# Designing a minibinder against TsaE

The target was the tRNA threonylcarbamoyladenosine biosynthesis protein TsaE from Gammaproteobacteria.

Target sequence: MLIRDEGQMRWLGASLIAACGSGGVITLSGNLGAGKTTLVRGALESLGVTSGVRSPTYTLIEYYELQPLSVAHLDLYRLADGEELEYLGYRDYLNSSTICLIEWPDRAPGYLDNVGLEVSIDYDIDGRRVKLLANNDWGKRIMASIKPE

Starting binder sequence: NEFLDYLKKIVEYYLEKYPDNEEMQDFLRDFLFGIELLQDLVEKDPDNEKEIEFYWKQLIYMSKIFPRELKRANR

Backbone model:
Amino acid sequence: MLIRDEGQMRWLGASLIAACGSGGVITLSGNLGAGKTTLVRGALESLGVTSGVRSPTYTLIEYYELQPLSVAHLDLYRLADGEELEYLGYRDYLNSSTICLIEWPDRAPGYLDNVGLEVSIDYDIDGRRVKLLANNDWGKRIMASIKPE
Amino acid sequence: NEFLDYLKKIVEYYLEKYPDNEEMQDFLRDFLFGIELLQDLVEKDPDNEKEIEFYWKQLIYMSKIFPRELKRANR
Repeated sequence: MLIRDEGQMRWLGASLIAACGSGGVITLSGNLGAGKTTLVRGALESLGVTSGVRSPTYTLIEYYELQPLSVAHLDLYRLADGEELEYLGYRDYLNSSTICLIEWPDRAPGYLDNVGLEVSIDYDIDGRRVKLLANNDWGKRIMASIKPE
Repeated sequence: NEFLDYLKKIVEYYLEKYPDNEEMQDFLRDFLFGIELLQDLVEKDPDNEKEIEFYWKQLIYMSKIFPRELKRANR
């Protein structure tokens, strides 16, 4: 799908999170500046998180305790190896009440479990090209609920 | 190296120029973080060619899209 501006990227984030229904893992792939954090910001703002949402590049994990579902926002850009993710307690967020939004998933090959939906954001001359790949029934239900305008 | 120092000065200049633009601040802070991370990696682990190439490619990509991000900020 083609995303033409920041507003549409925020809408996609809001739409994805609204469709989750339960906890699960969404990965966000794309180069620096592709719009991964803009998507996350849209999702979190739709859940009532105030302005100032930034990618947790230094801390790797930022947790938002929300109702009915919480969000764990991960940015693995600076990850030295997957063992660091284990020591940070990543697996504690793999539950039915937490949605994990993970930027830079390829930095931890073999360490990410239960990925239900993969989102890829590529540069396009007219904006961004977003691809969705569902890996389980949870991811398929999210994709089925998303319709481009 | 001297090129990374040059890029860092450019990024720091624009960080000061757009203090109230949240999206530009986020972009430039990521850019600066990437520059500093690569500088540290090259100094401490210069033989880690795979990691150096990964971070270098991201900085090149950010440099290519930066003029477009500036246009959005000045719109």

All structures and effects on binding described here were computed rather than measured, and reflect how a structure prediction model judged each interface.

## Around target Leu32 and the charged contacts

The first mutant, D30A in binder helix 2, was predicted to bind more weakly than the starting design. Binder Asp30 had rested against target Leu32, and with alanine there the model could not place the binder with confidence. The aspartate may have helped to seat the helix, although no reliable structure was available to show how. The starting design remained the current lead.

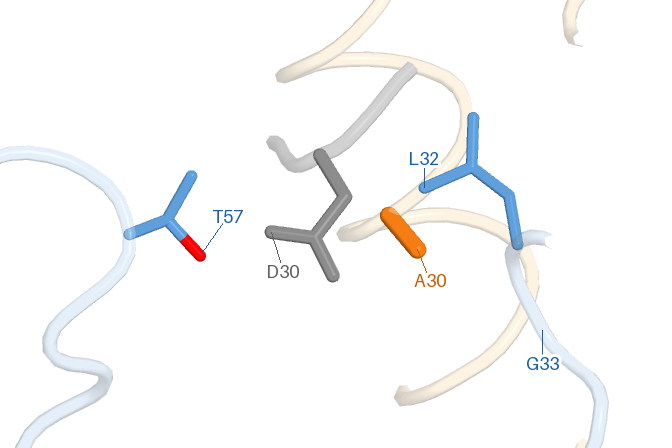
The D30A site with target Leu32, Gly33 and Thr57, showing the old side chain in gray, the new one in orange and the target's residues in blue. Here and below, any dashes link polar atoms that lie close in one sampled model; some don't hold up in repeat predictions, and the text doesn't count them.

Y61L, in helix 3, ranked about level with the current lead. The leucine lay against target Asn31 and Tyr123 just as the tyrosine had, which suggested that this contact needed neither the aromatic ring nor its hydroxyl. The binder kept Tyr61.

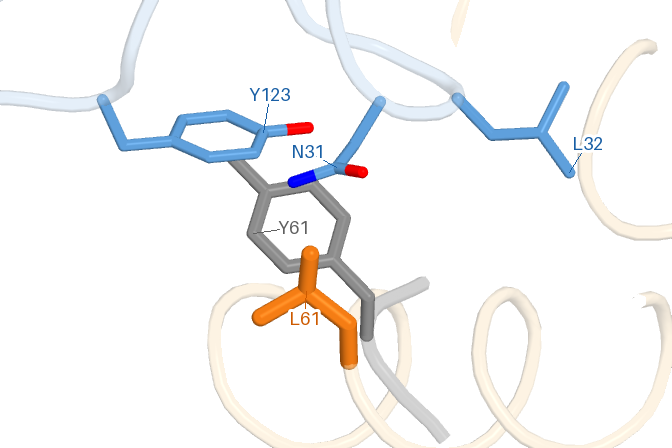
Y61L beside target Asn31, Leu32 and Tyr123.

Reversing a charge on helix 2 with R29E left predicted binding essentially unchanged. Binder Arg29 had been close to another positive side chain, target Arg54, and the glutamate turned that pairing into a salt bridge. The contacts did not explain why this brought no benefit, though water can screen such interactions heavily. The mutation was not kept.

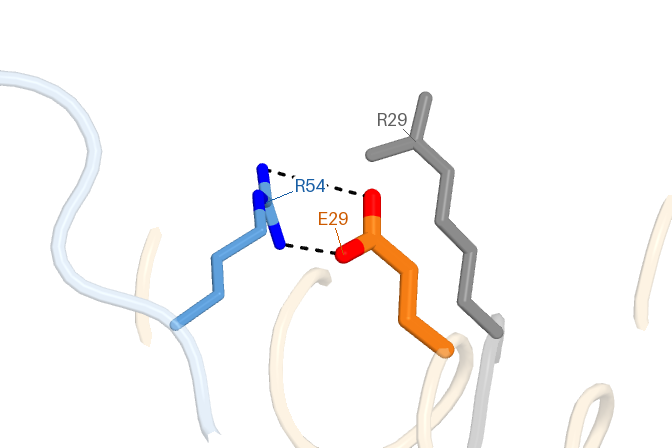
R29E shown with target Arg54.

The E51D mutant, in helix 3, was about as likely to bind as the current lead, by the model. The shorter acid still formed a salt bridge with target Arg107, so either length apparently served. Elsewhere, binder Phe27 lost contact with target Gly33 at no evident cost. Glu51 stayed in the binder.

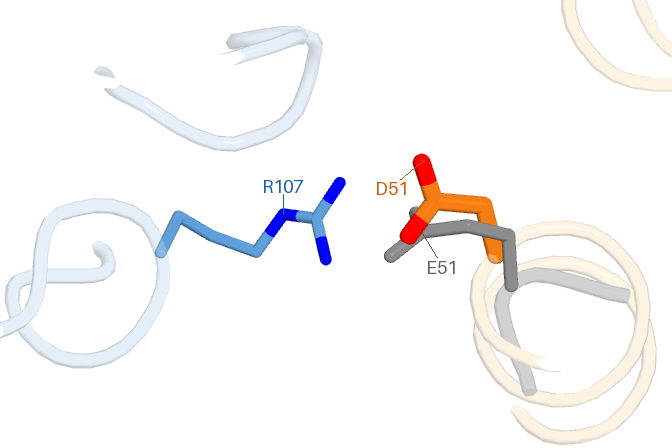
E51D shown with target Arg107.

Further along helix 3, M62Y made no appreciable difference to the ranking and was set aside. Like the methionine, the tyrosine leaned on target Leu32. One turn away, binder Gln58 lost its hydrogen bonds to target Asn31 and the Leu32 backbone, a hint that those bonds were dispensable or that the ring made up for them.

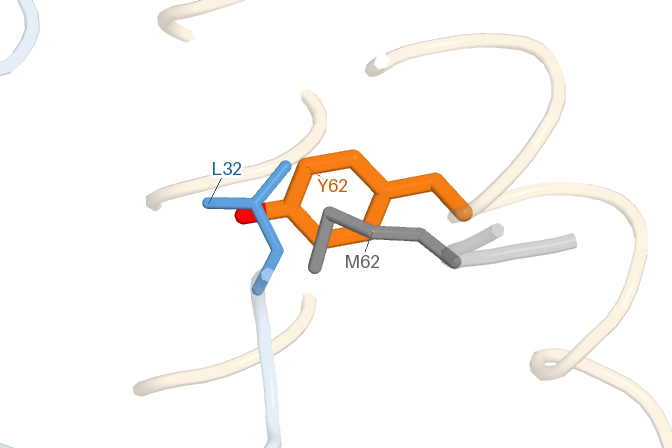
M62Y next to target Leu32.

With Q58Y, the binder was less likely to bind, by the model. Its Gln58 had nestled among target Leu32, Tyr77 and Trp104 while hydrogen bonding to Asn31 and the Leu32 backbone. The mutant gave no trustworthy docking arrangement. A large, rigid ring plausibly fitted this space less well than a flexible amide, and the glutamine was retained.

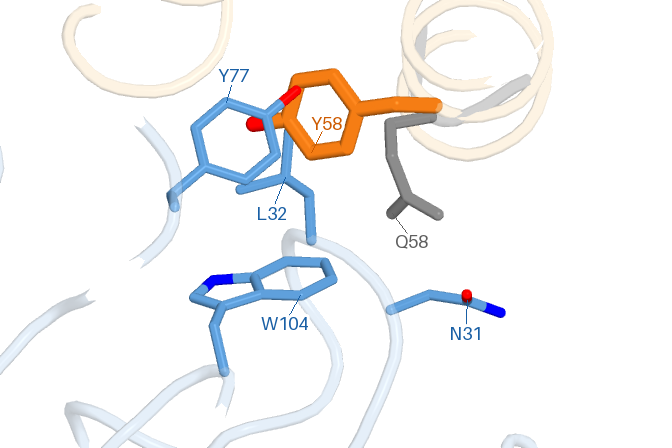
Q58Y laid onto the earlier design's pose, with target Asn31, Leu32, Tyr77 and Trp104.

## The target's Tyr77 patch and N-terminal segment

Y55D, in helix 3, was predicted to bind far more tightly and became the current lead. Binder Tyr55 had lain against target Tyr77, hydrogen bonding to its backbone and to target Arg107. The aspartate stayed against Tyr77, now bonded to its side chain, and formed a salt bridge with target Arg78. A compact acid probably suited this arginine-bearing patch better than a neutral ring.

Helix 2 also adjusted, which may have contributed. Binder Phe27 moved from target Gly33 to Tyr123, binder Asp30 met target Gly33 and hydrogen bonded to its backbone, and binder Glu23 drew away from the similarly charged target Glu6.

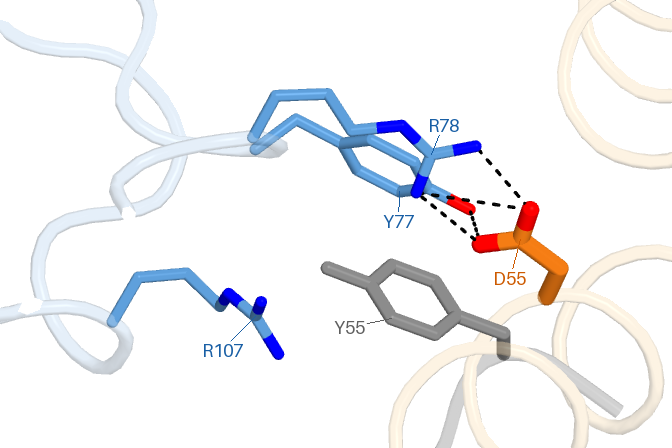
Y55D among target Tyr77, Arg78 and Arg107.

On that background, E23D in helix 2 ranked higher and was carried forward. Binder Glu23 had touched target Asp5. The aspartate preserved that contact and added a hydrogen bond to the backbone of target Glu6. Since the charge was the same, the gain likely came from geometry, with the shorter side chain placing its carboxylate where the backbone could engage it.

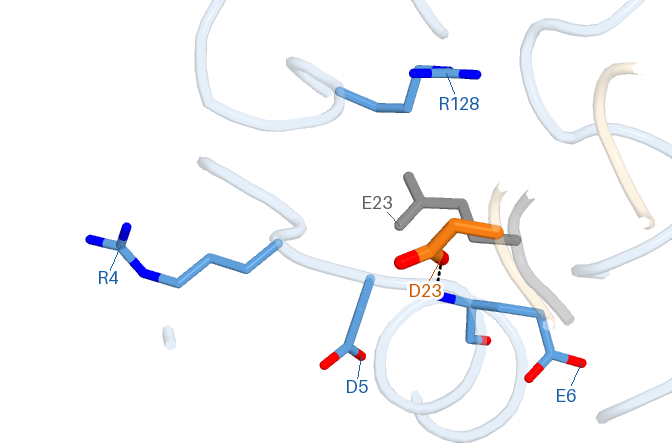
E23D with target Arg4, Asp5, Glu6 and Arg128.

The D55H mutant ranked far lower than the current lead and was dropped. Histidine maintained the contact and hydrogen bond with target Tyr77 but, being mostly neutral, could not replace the salt bridge to target Arg78. The whole binder also shifted. Its Asp23 left target Asp5 and Glu6, and its Asp26 lost a hydrogen bond to target Thr38. Binder Glu22 and Asp23 paired with target Arg41 instead, with Glu22 now near the negative charge of target Glu45.

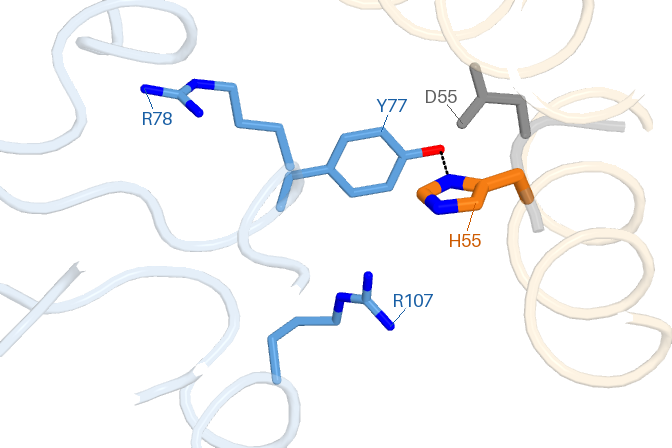
D55H beside target Tyr77, Arg78 and Arg107.

At the neighboring position, F54E was predicted to bind more weakly. Binder Phe54 had fitted against target Tyr77, Trp104 and Arg107, whereas the glutamate only grazed Tyr77 and Arg107. Binder Gln58 gained a hydrogen bond to the target Leu32 backbone, which evidently did not compensate. Despite the nearby arginine, this position seemed to need a broad ring more than a negative charge, and the phenylalanine stayed.

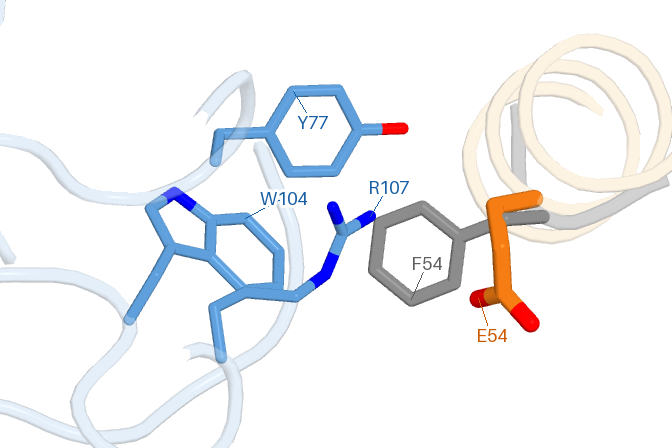
F54E with target Tyr77, Trp104 and Arg107.

D23R made the design far less likely to bind, by the model, and was discarded. The arginine gave up the aspartate's contacts with target Asp5 and Glu6 and reached the backbone of target Asp124, forming a hydrogen bond but approaching target Arg128. Binder Glu69 lost its salt bridge to Arg128, and binder Phe27 and Tyr61 came away from target Tyr123.

New polar links appeared, from binder Glu22, Glu69 and Arg72 to target Arg10, Tyr123 and the Ile125 backbone, respectively. Charge repulsion and the lost contacts presumably outweighed them.

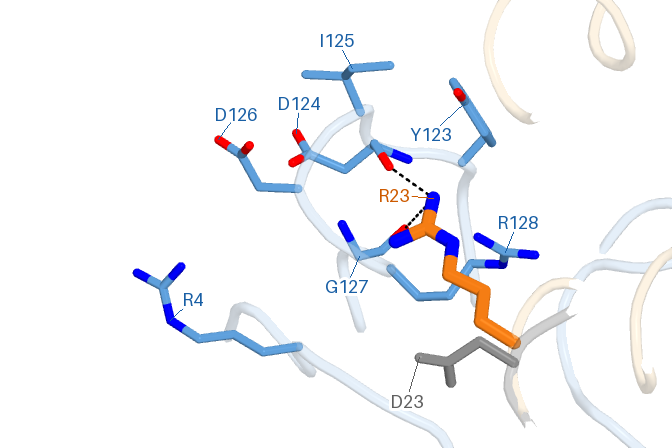
D23R with target Arg4 and the stretch from Tyr123 to Arg128.

Next came E22V in helix 2, which ranked about the same as the current lead. Binder Glu22 had sat against target Glu6, acid beside acid. Valine held the contact without the charge, so any repulsion there appeared to have cost little. The mutation was not adopted.

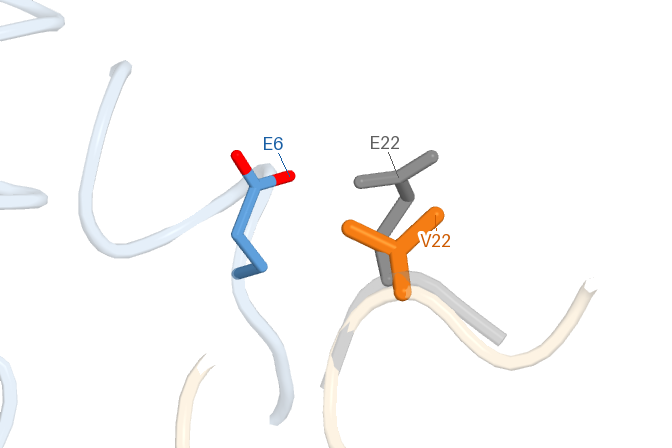
E22V next to target Glu6.

Predicted binding held steady with F54Y, and the binder kept Phe54. The tyrosine still covered target Tyr77 and Arg107 but no longer met Trp104, and binder Glu51 lost a salt bridge to target Arg78. Taken with the glutamate mutant, this suggested that an aromatic surface at position 54 mattered more than the particular contact with Trp104.

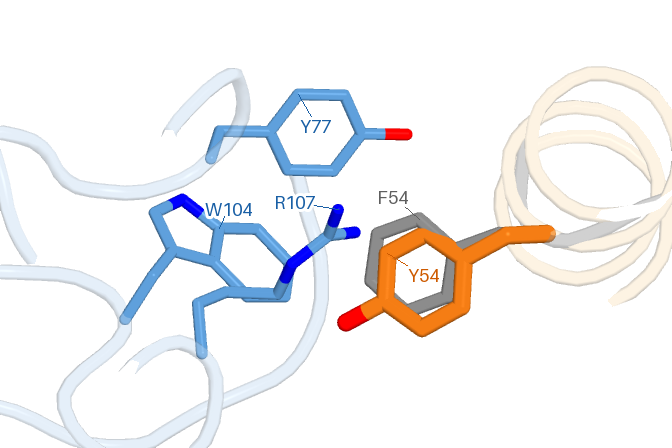
F54Y with target Tyr77, Trp104 and Arg107.

The E22L mutant was neither more nor less likely to bind, by the model, and was left behind. Leucine, like valine, touched target Glu6 while removing the glutamate's like-charge pairing. With an acid and two sizes of hydrophobic side chain faring alike, binder position 22 looked permissive.

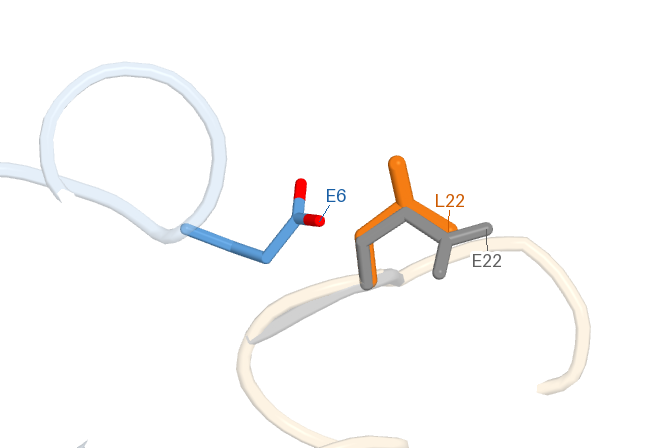
E22L next to target Glu6.

## Target Leu32 and Thr38

M62S was predicted to bind far more weakly than the current lead. Binder Met62 had made a nonpolar contact with target Leu32, and with serine the model found no convincing placement for the binder. Because tyrosine had been tolerated here on the starting design, the likely requirement was enough hydrophobic bulk to reach the leucine, which a small polar side chain lacks. Methionine was retained.

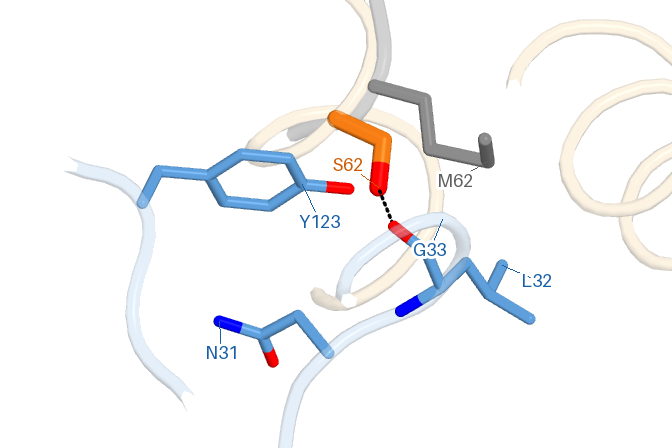
M62S with target Asn31, Leu32, Gly33 and Tyr123.

In helix 2, D26S ranked higher and joined Y55D and E23D in the current lead. Binder Asp26 had hydrogen bonded to target Thr38 and formed a salt bridge with target Arg41, but it also lay near the negative target Glu6. Serine gave up the salt bridge, kept the Thr38 bond, and settled against Glu6 with a new hydrogen bond. A neutral hydroxyl, able to donate to that carboxylate, was probably the better neighbor.

Binder Glu22 also exchanged its charge conflict with target Glu6 for a salt bridge to target Arg10, although the charge of binder Asp23 now came close to Glu6.

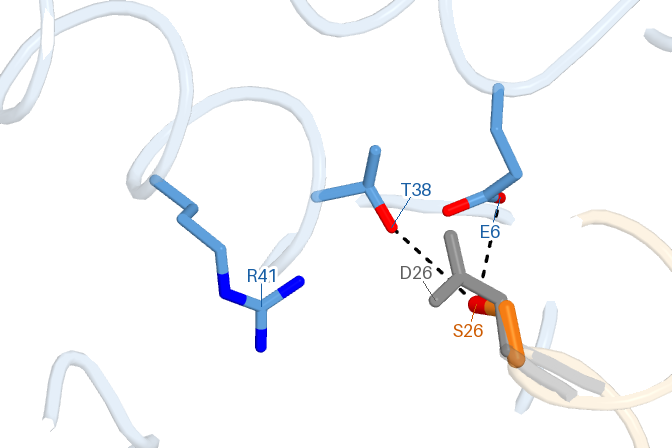
D26S among target Glu6, Thr38 and Arg41.

## Target Arg78 and the Tyr123 region

D55H, made this time in the binder carrying Ser26, was far less likely to bind, by the model. Histidine again preserved the interactions with target Tyr77 and lost the salt bridge to target Arg78. Binder Leu37 parted from target Thr57 and Tyr58 and lost its backbone hydrogen bond to Arg78, while binder Phe33 picked up target Tyr58 and Tyr77. A large penalty on both backgrounds pointed to the negative charge as the important feature, and Asp55 stayed.

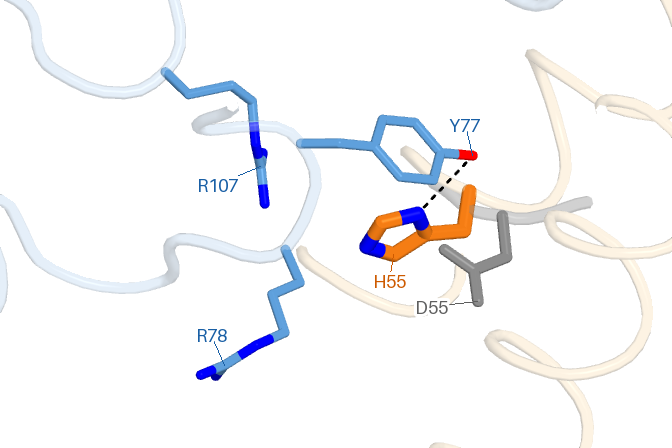
D55H shown with target Tyr77, Arg78 and Arg107.

R68L, in helix 3, ranked on a par with the current lead and was not taken up. Binder Arg68 had rested on target Ile125, whereas the leucine lay on target Tyr123. Binder Phe27 and Tyr61 both lost that tyrosine, and binder Gln58 gained a hydrogen bond to the target Leu32 backbone. The gains and losses may simply have balanced.

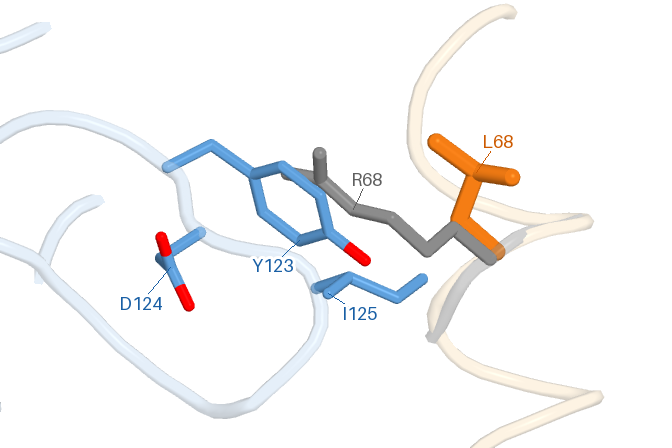
R68L beside target Tyr123, Asp124 and Ile125.

## The whole interface

The best design carried E23D, D26S and Y55D. It ranked far higher than the starting design, and its interface was predicted with confidence.

Final binder sequence: NEFLDYLKKIVEYYLEKYPDNEDMQSFLRDFLFGIELLQDLVEKDPDNEKEIEFDWKQLIYMSKIFPRELKRANR

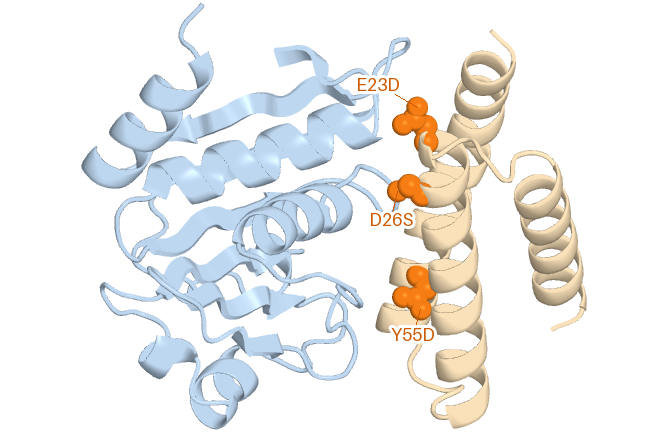
The final complex, with the target in pale blue, the binder in pale orange and the side chains that differ from the start as orange spheres.

Around target Tyr77, Arg78, Trp104 and Arg107, the predictions favored an acid next to an aromatic ring. Aspartate at binder position 55, paired with Arg78, gave the largest gain, and tyrosine or histidine there ranked far lower. Binder position 54 accepted phenylalanine or tyrosine but fared worse with glutamate.

At target Leu32, the model preferred a bulky, largely nonpolar residue at binder position 62, either methionine or tyrosine, together with binder Gln58 and Asp30. Serine at 62, tyrosine at 58 and alanine at 30 each left the binder without a dependable placement.

Near target Asp5, Glu6 and Thr38, short hydrogen-bonding side chains were favored: aspartate at binder position 23 to reach the backbone, and neutral serine at 26 beside the glutamate. Arginine at 23 was heavily penalized. Binder positions 22, 29, 51, 61 and 68 tolerated the substitutions tried, without gain. In these predictions, TsaE favored a binder that paired an acid with Arg78, covered Leu32 and Tyr77, and avoided bringing extra positive charge toward Arg128.